# Antibody Fv mutations against ABC-three component system middle component 6

The target was ABC-three component system middle component 6, from Brevibacillus.

Target sequence: MKLTPNKHFNVQKSLLVKTTFLINILVSEPYVKFDELYRRYIAKDSGNDFKSFILALDLLFVLGKIRYFKDNDTIGLIINETK

Starting Fv, numbered sequentially along each chain: VH: QVQLQESGPGLVAPSQSLSITCTVSGFSLTRYGVNWVRQPPGKGLEWLGMIRWNGITAYNSALKSRLSISKDNSKSQVFLKMNSLHTDDTARYYCARQSSSGIYYWGQGTTVTVSS VL: DIVLTQSPASLSASVGETVTITCRASGNIENELAWYQQKQGKSPQLLVYYALFLADGVPSRFSGSGSGTQYSLKINSLQPDDFGSYYCQHTDLPKTFGGGTKLEIK

Structure prediction before any mutation:
Amino acid sequence: MKLTPNKHFNVQKSLLVKTTFLINILVSEPYVKFDELYRRYIAKDSGNDFKSFILALDLLFVLGKIRYFKDNDTIGLIINETK
Amino acid sequence: QVQLQESGPGLVAPSQSLSITCTVSGFSLTRYGVNWVRQPPGKGLEWLGMIRWNGITAYNSALKSRLSISKDNSKSQVFLKMNSLHTDDTARYYCARQSSSGIYYWGQGTTVTVSS
Amino acid sequence: DIVLTQSPASLSASVGETVTITCRASGNIENELAWYQQKQGKSPQLLVYYALFLADGVPSRFSGSGSGTQYSLKINSLQPDDFGSYYCQHTDLPKTFGGGTKLEIK
Repeated sequence: MKLTPNKHFNVQKSLLVKTTFLINILVSEPYVKFDELYRRYIAKDSGNDFKSFILALDLLFVLGKIRYFKDNDTIGLIINETK
Repeated sequence: QVQLQESGPGLVAPSQSLSITCTVSGFSLTRYGVNWVRQPPGKGLEWLGMIRWNGITAYNSALKSRLSISKDNSKSQVFLKMNSLHTDDTARYYCARQSSSGIYYWGQGTTVTVSS
Repeated sequence: DIVLTQSPASLSASVGETVTITCRASGNIENELAWYQQKQGKSPQLLVYYALFLADGVPSRFSGSGSGTQYSLKINSLQPDDFGSYYCQHTDLPKTFGGGTKLEIK
């Protein structure tokens, strides 16, 4: 696949798709072990890898949507009460 | 230690309502959803419905007109109500915790017999 | 709603054999499938989640595979403890179970 004229836009769109996949899981099940989330992520698409997983999690973290629980290696959805 | 325990009436007459309580421990209902599953004697598993951590419910399409699932987070209890019982509703009823790795934690189930 | 068709409905096999149970979905379920074992008189036990991954404590002689509409559970080197019933489950809402496969020791 040739991405030359829209490469930057396509990379951003791909990250948003990956991030959406993760947030859909977390909305359904707001506390997920890191390894379980990664296994679902890597199985979703053959192009998914650890680097892109971390980038997607970083985006969710920066957006204030997730928290990491060190004691049990768990990703948690931050539940905001704003409308 | 994650545990779930069902408590139900045992015997119920047809046309009446079934109420089963699932009491949970070792986790919070504000963080995990709970599924209801039944199994008629000698038959397979049938998913009835669930209540999510945020209180949103979903139901088996064929049964949803007769089902109601609710919870009390502070009491660590989930409730299943089924109206208009038939003898075909005779089954073992399970509650089980929802997680990303599927349904790993199950109650022992409680048997409900619908008989006149 | 997704309908899951398991085959075979029943199966006899000897200890040490390898068996495969299949689960066909009425539409693409994108690995949203779990496998359960149920021994007589017991609650179901999760074997495989997201079509591919072993649940905690499940021996490695179990494996899940498949994609799209076709999924399989493989049991290598059958043990006496493996007999019972096996169910696949569509894990998205609304959830559905397959009809089950009864595995009997020959």

All structures here were computed rather than measured, so every effect on binding should be read as a prediction.

## Trial 1: heavy-chain S99N, light-chain E30S/Y49H

Heavy-chain S99N with light-chain E30S/Y49H was predicted to be very damaging relative to the starting design. Light-chain Glu30 in CDR-L1 had formed a salt bridge with target Lys44, and light-chain framework residue Tyr49 had hydrogen-bonded to target Arg39. Heavy-chain Ser99 in CDR-H3 had only grazed the target. The variant could not be placed reliably, and losing the charge opposite Lys44 was one possible cause.

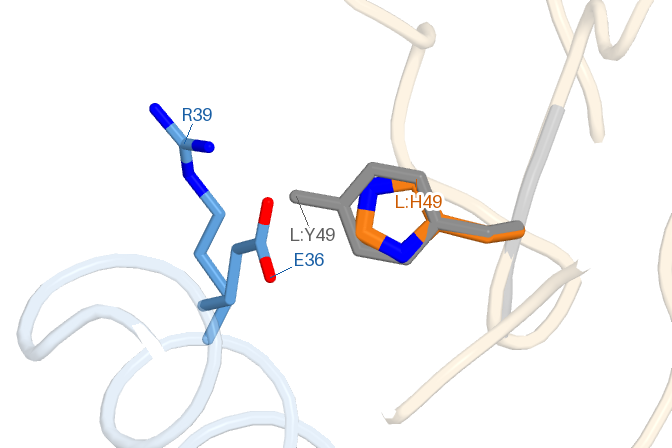
Light-chain Y49H, overlaid on the earlier pose near target Glu36 and Arg39, with the old side chain gray, the new one orange and target residues blue. In every panel, a dashed line is a polar contact in that particular model; the text follows the consensus of the predictions, so the two can differ.

## Trial 2: heavy-chain R31G/W53H/Q98L

The heavy-chain R31G/W53H/Q98L variant was predicted to bind much more weakly. In CDR-H1, Arg31 had rested against target Tyr31, and in CDR-H3, Gln98 had hydrogen-bonded to target Glu29. Trp53 of CDR-H2 had covered target Pro30 and Ile79 while bonding to the Val27 backbone. Shrinking two side chains and making the third nonpolar probably removed too much support, and no dependable binding mode emerged.

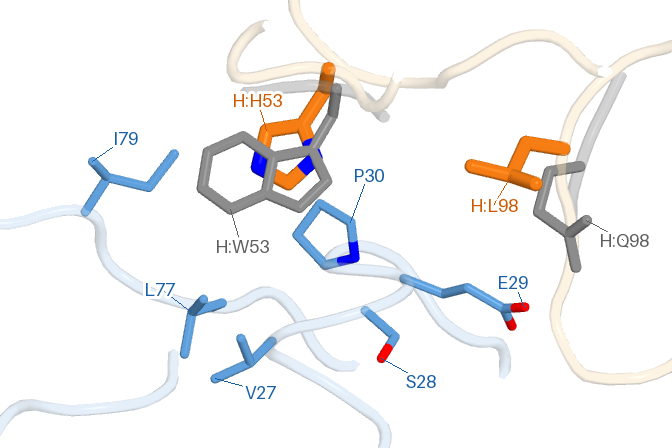
Heavy-chain W53H/Q98L, overlaid on the earlier pose beside target Val27, Glu29, Pro30 and Ile79.

## Trial 3: heavy-chain Q98K, light-chain E32S/Y50R

Heavy-chain Q98K plus light-chain E32S/Y50R came out far behind in the prediction. Target Arg40 had been held by a salt bridge from light-chain Glu32 and by the ring of light-chain Tyr50 in CDR-L2, which also met target Ala43. Removing an acid and adding an arginine beside this basic patch plausibly caused repulsion, though the new complex was too uncertain to show it.

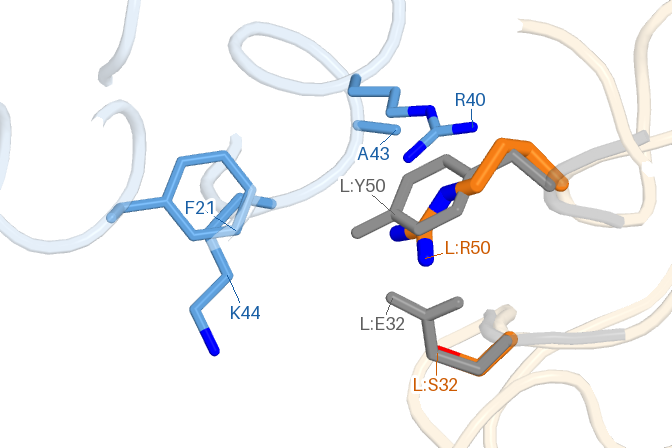
Light-chain E32S/Y50R with target Phe21, Arg40, Ala43 and Lys44.

## Trial 4: heavy-chain R52A/S100K

Heavy-chain R52A/S100K was predicted to be very harmful. Arg52 of CDR-H2 had leaned on target Ser28. Ser100 of CDR-H3 had sat against target Val32, hydrogen-bonding to target Glu36 and, through its backbone, to target Glu29 and Arg40. Lysine may have been too long for so enclosed a site despite the nearby acids, but the model gave no trustworthy arrangement to inspect.

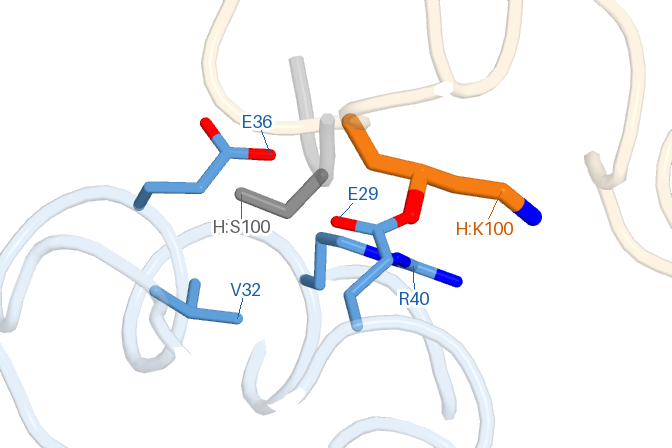
Heavy-chain S100K among target Glu29, Val32, Glu36 and Arg40.

## Trial 5: heavy-chain S99A/S100A

Heavy-chain S99A/S100A was predicted to be tolerated, with about no change. Ala100 kept the contact with target Val32 and the backbone bond to target Arg40. Its bonds to target Glu36 and Glu29 disappeared, as did the one from heavy-chain Gln98 to Glu29. This suggested that the serine hydroxyls were dispensable when the replacements stayed small. The starting design remained the running best.

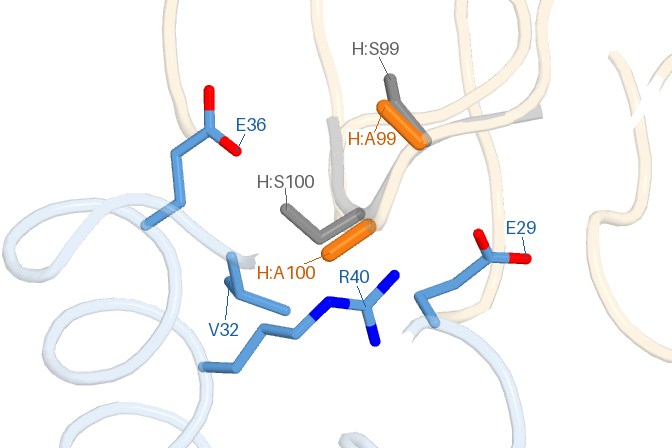
Heavy-chain S99A/S100A beside target Glu29, Val32, Glu36 and Arg40.

## Trial 6: heavy-chain Y32R/S99M, light-chain Y49W

Heavy-chain Y32R/S99M with light-chain Y49W was predicted to be advantageous. Where heavy-chain Tyr32 had hardly reached target Tyr31, arginine lay against it and hydrogen-bonded to its backbone. Light-chain Trp49 traded a hydrogen bond to target Arg39 for broad contact with target Glu36, Arg39 and Arg40. Heavy-chain Met99 stayed peripheral.

The added surface seemingly outweighed the loss of bonds from heavy-chain Gln98 and Ser100 to target Glu29, although no single mutation could be credited. All three entered the running best.

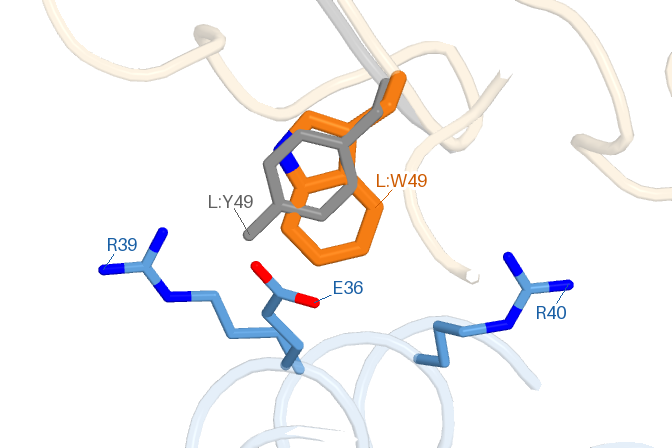
Light-chain Y49W with target Glu36, Arg39 and Arg40.

## Trial 7: heavy-chain S101R, light-chain F53L

With heavy-chain S101R and light-chain F53L, the Fv was predicted to bind more tightly. Heavy-chain Arg101 lay along target Glu36 and formed a salt bridge, where serine had scarcely made contact. Light-chain Leu53 kept target Arg39 but let go of Ala43. Nearby, the light-chain Leu54 backbone bonded to Arg39, light-chain Trp49 lost touch with it, and light-chain Tyr50 reached target Lys44. Either mutation could have supplied the gain, and both were carried forward.

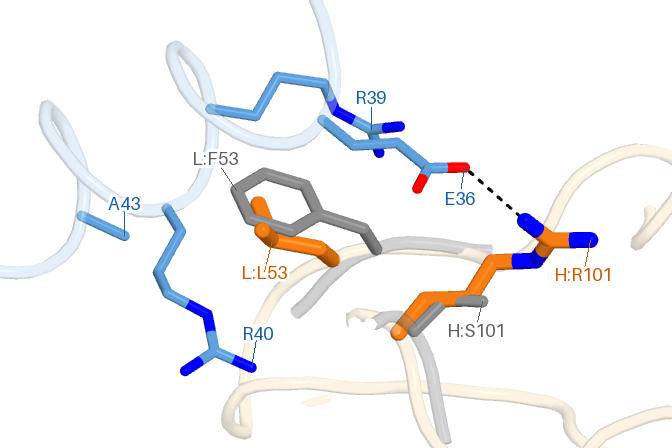
Light-chain F53L and heavy-chain S101R near target Glu36, Arg39, Arg40 and Ala43.

## Trial 8: heavy-chain R32Y/M99Y

The prediction put heavy-chain R32Y/M99Y far behind the running best. Restoring Tyr32 gave up the packing and backbone bond at target Tyr31. Tyr99 hydrogen-bonded to target Glu36, while heavy-chain Ser100 lost its hold on target Glu36 and Val32 and regained a backbone bond to Glu29. The reversion, a disturbed CDR-H3 or both could have been responsible.

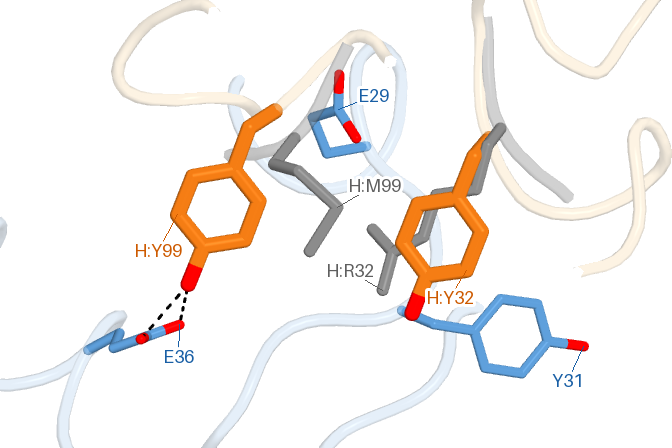
Heavy-chain R32Y/M99Y with target Glu29, Tyr31 and Glu36.

## Trial 9: heavy-chain S100W, light-chain Y50F

Pairing heavy-chain S100W with light-chain Y50F was predicted to be severely damaging. The serine had nestled among target Glu29, Val32, Glu36 and Arg40, and the tyrosine had spanned target Arg40, Ala43 and Lys44. No convincing complex formed. Phenylalanine preserved the ring, so crowding by tryptophan seemed the likelier cause.

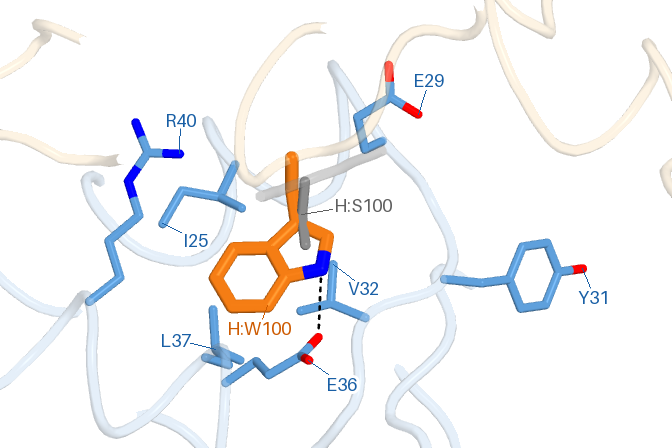
Heavy-chain S100W amid target Ile25, Glu29, Val32, Glu36, Leu37 and Arg40.

## Trial 10: light-chain W49F/Y50R

Much weaker binding was predicted for light-chain W49F/Y50R. Trp49 and Tyr50 had together covered the helical stretch of target Glu36, Arg40, Ala43 and Lys44. The mutations shrank one ring and replaced the other with a positive charge facing basic residues. Both changes were plausible liabilities, but the variant's position on the target was unresolved.

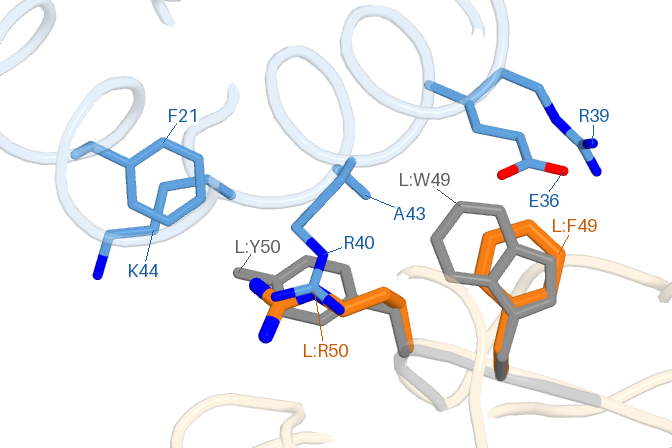
Light-chain W49F/Y50R, overlaid on the earlier pose near target Glu36, Arg40, Ala43 and Lys44.

## Trial 11: heavy-chain R52L, light-chain Y50V/L52S

Heavy-chain R52L with light-chain Y50V/L52S was predicted to be strongly harmful. Light-chain Val50 still met target Arg40 and Ala43 but fell short of Lys44, light-chain Ser52 stayed marginal, and light-chain Leu54 lost its bond to target Arg39. Yet heavy-chain Leu52 and Trp53 gained packing on target Ser28 and Leu77, respectively, and light-chain Glu30 and Asn31 gained hydrogen bonds with Lys44. The missing ring may have mattered, but the contacts did not explain so large a drop.

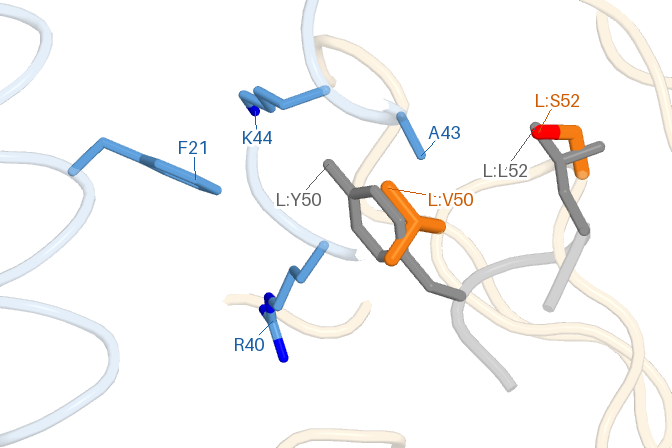
Light-chain Y50V/L52S beside target Phe21, Arg40, Ala43 and Lys44.

## Trial 12: heavy-chain Q98I/M99G, light-chain L53F

Heavy-chain Q98I/M99G with light-chain L53F came out far behind in the prediction. Both heavy-chain positions only brushed target Glu29, before and after. Light-chain Phe53 and Trp49 regained target Ala43 and Arg39, respectively, and heavy-chain Trp53 reached target Leu77, but the light-chain Leu54 bond to Arg39 vanished. These mixed changes explained little, though glycine might have loosened CDR-H3.

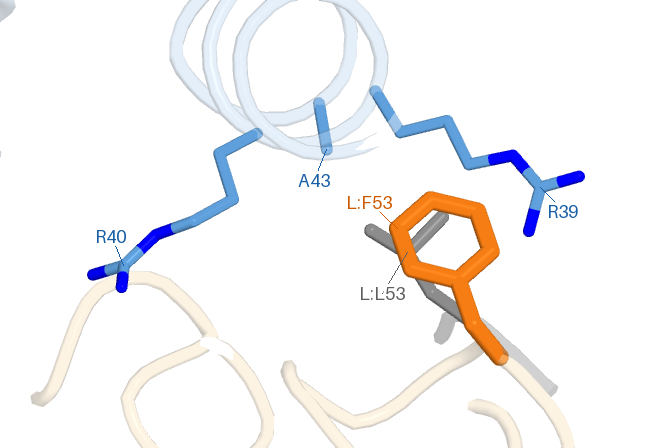
Light-chain L53F with target Arg39, Arg40 and Ala43.

## Trial 13: heavy-chain S100T/R101D, light-chain Y50Q

The combination of heavy-chain S100T/R101D and light-chain Y50Q was predicted to bind far more weakly. Aspartate put a like charge where arginine had paired with target Glu36, threonine added a branch at the site beside target Val32, and glutamine removed the ring over target Arg40. Any of these could have hurt, and there was no reliable structure to distinguish them.

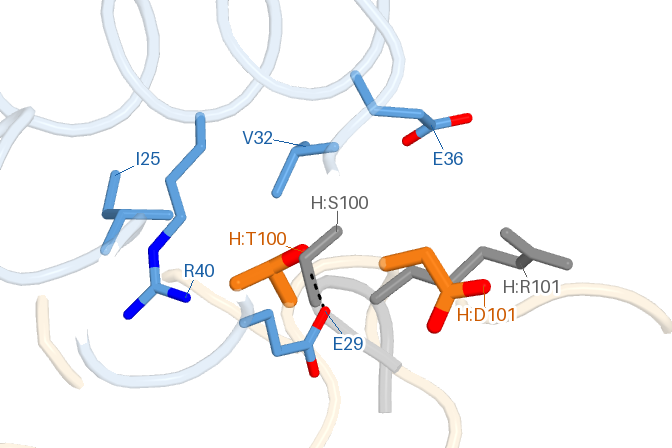
Heavy-chain S100T/R101D near target Glu29, Val32, Glu36 and Arg40.

## Trial 14: heavy-chain R31T/R52T, light-chain W49E

Heavy-chain R31T/R52T plus light-chain W49E was predicted to be highly damaging. Heavy-chain Arg31 had lain against target Tyr31, whereas heavy-chain Arg52 only skimmed target Ser28 in the running best. Glutamate replaced the broad indole over target Glu36 and Arg40, perhaps sacrificing packing and repelling Glu36. The model did not settle on a credible complex.

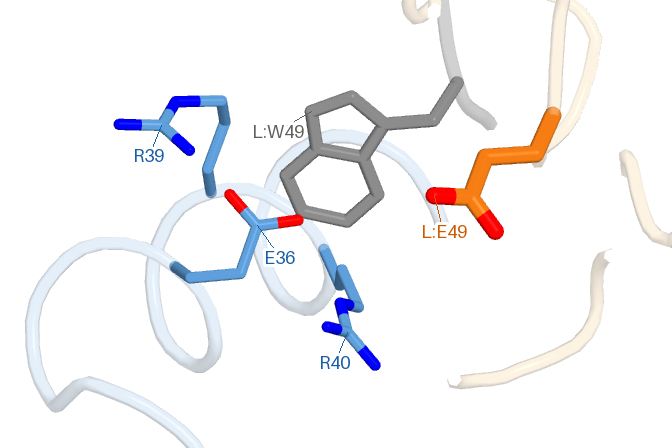
Light-chain W49E beside target Glu36, Arg39 and Arg40.

## Trial 15: heavy-chain R101Y, light-chain Y50F/L52V

Heavy-chain R101Y with light-chain Y50F/L52V came out ahead in the prediction. Heavy-chain Tyr101 stayed against target Glu36 without the salt bridge, while heavy-chain Arg32 gained one with target Glu29. Light-chain Phe50 retained target Arg40, Ala43 and Lys44, light-chain Leu53 added contact with Arg40, and light-chain Val52 remained at the edge.

Neither the charge at heavy-chain 101 nor the hydroxyl at light-chain 50 appeared essential, which also pointed to heavy-chain S100W as the problem in trial 9. The three mutations joined the running best together.

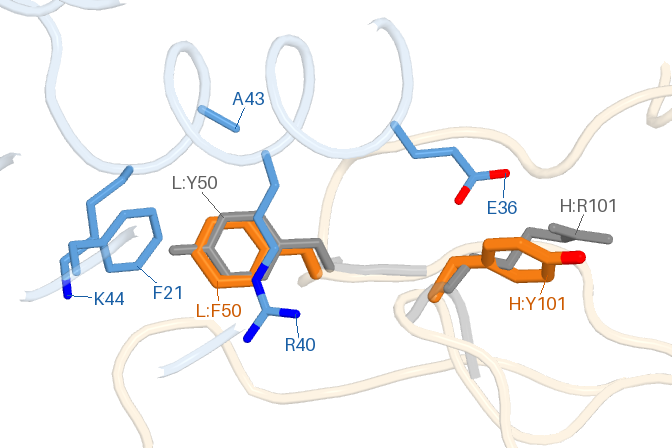
Light-chain Y50F and heavy-chain R101Y with target Glu36, Arg40, Ala43 and Lys44.

## Trial 16: heavy-chain R52W/S100M

Heavy-chain R52W/S100M was predicted to be very harmful. Arg52 had rested on target Ser28, and Ser100 had still fitted among target Glu29, Val32, Glu36 and Arg40. The variant found no well-defined placement. This was consistent with a size limit at position 100, although the tryptophan could also have contributed.

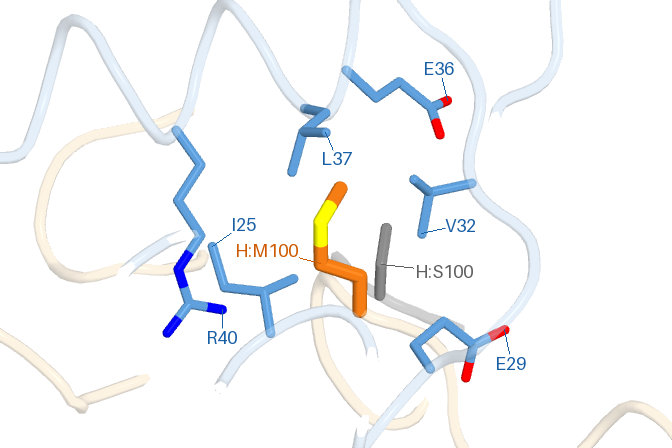
Heavy-chain S100M among target Ile25, Glu29, Val32, Glu36, Leu37 and Arg40.

## The final design and what the target favored

The overall best came from trial 15 and was predicted to bind much more tightly than the start. It carried heavy-chain Y32R/S99M/S101Y and light-chain Y49W/Y50F/L52V/F53L.

Final Fv: VH: QVQLQESGPGLVAPSQSLSITCTVSGFSLTRRGVNWVRQPPGKGLEWLGMIRWNGITAYNSALKSRLSISKDNSKSQVFLKMNSLHTDDTARYYCARQMSYGIYYWGQGTTVTVSS VL: DIVLTQSPASLSASVGETVTITCRASGNIENELAWYQQKQGKSPQLLVWFAVLLADGVPSRFSGSGSGTQYSLKINSLQPDDFGSYYCQHTDLPKTFGGGTKLEIK

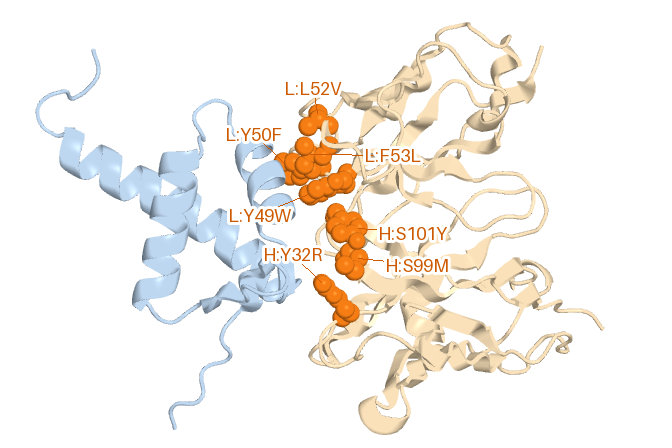
The final complex, with the target pale blue, the binder pale orange and side chains that differ from the start as orange spheres.

Along the target segment from Val27 to Tyr31, the predictions favored large heavy-chain side chains able to both pack and donate hydrogen bonds. Arg31 lay on target Tyr31, Arg32 engaged target Glu29 and the Tyr31 backbone, and Trp53 covered target Pro30 and Ile79 while bonding to the Val27 backbone.

At heavy-chain 100, they favored serine or the similarly small alanine. Every variant with threonine, methionine, lysine or tryptophan there fell far behind, though each carried other mutations too. Heavy-chain 101 did best with a side chain long enough to lie against target Glu36, such as tyrosine or arginine.

Over the target helix from Glu36 to Lys44, the predictions favored a largely nonpolar light-chain surface of Trp49, an aromatic ring at 50 and Leu53, with the Leu54 backbone bonded to target Arg39. Light-chain Glu30 and Glu32 supplied opposite charges for target Lys44 and Arg40.

The predictions argued against bulk at heavy-chain 100, an acid facing target Glu36, a nonaromatic residue at light-chain 50 and removal of the light-chain salt bridges. Because every trial combined mutations, these preferences remained inferences about individual positions.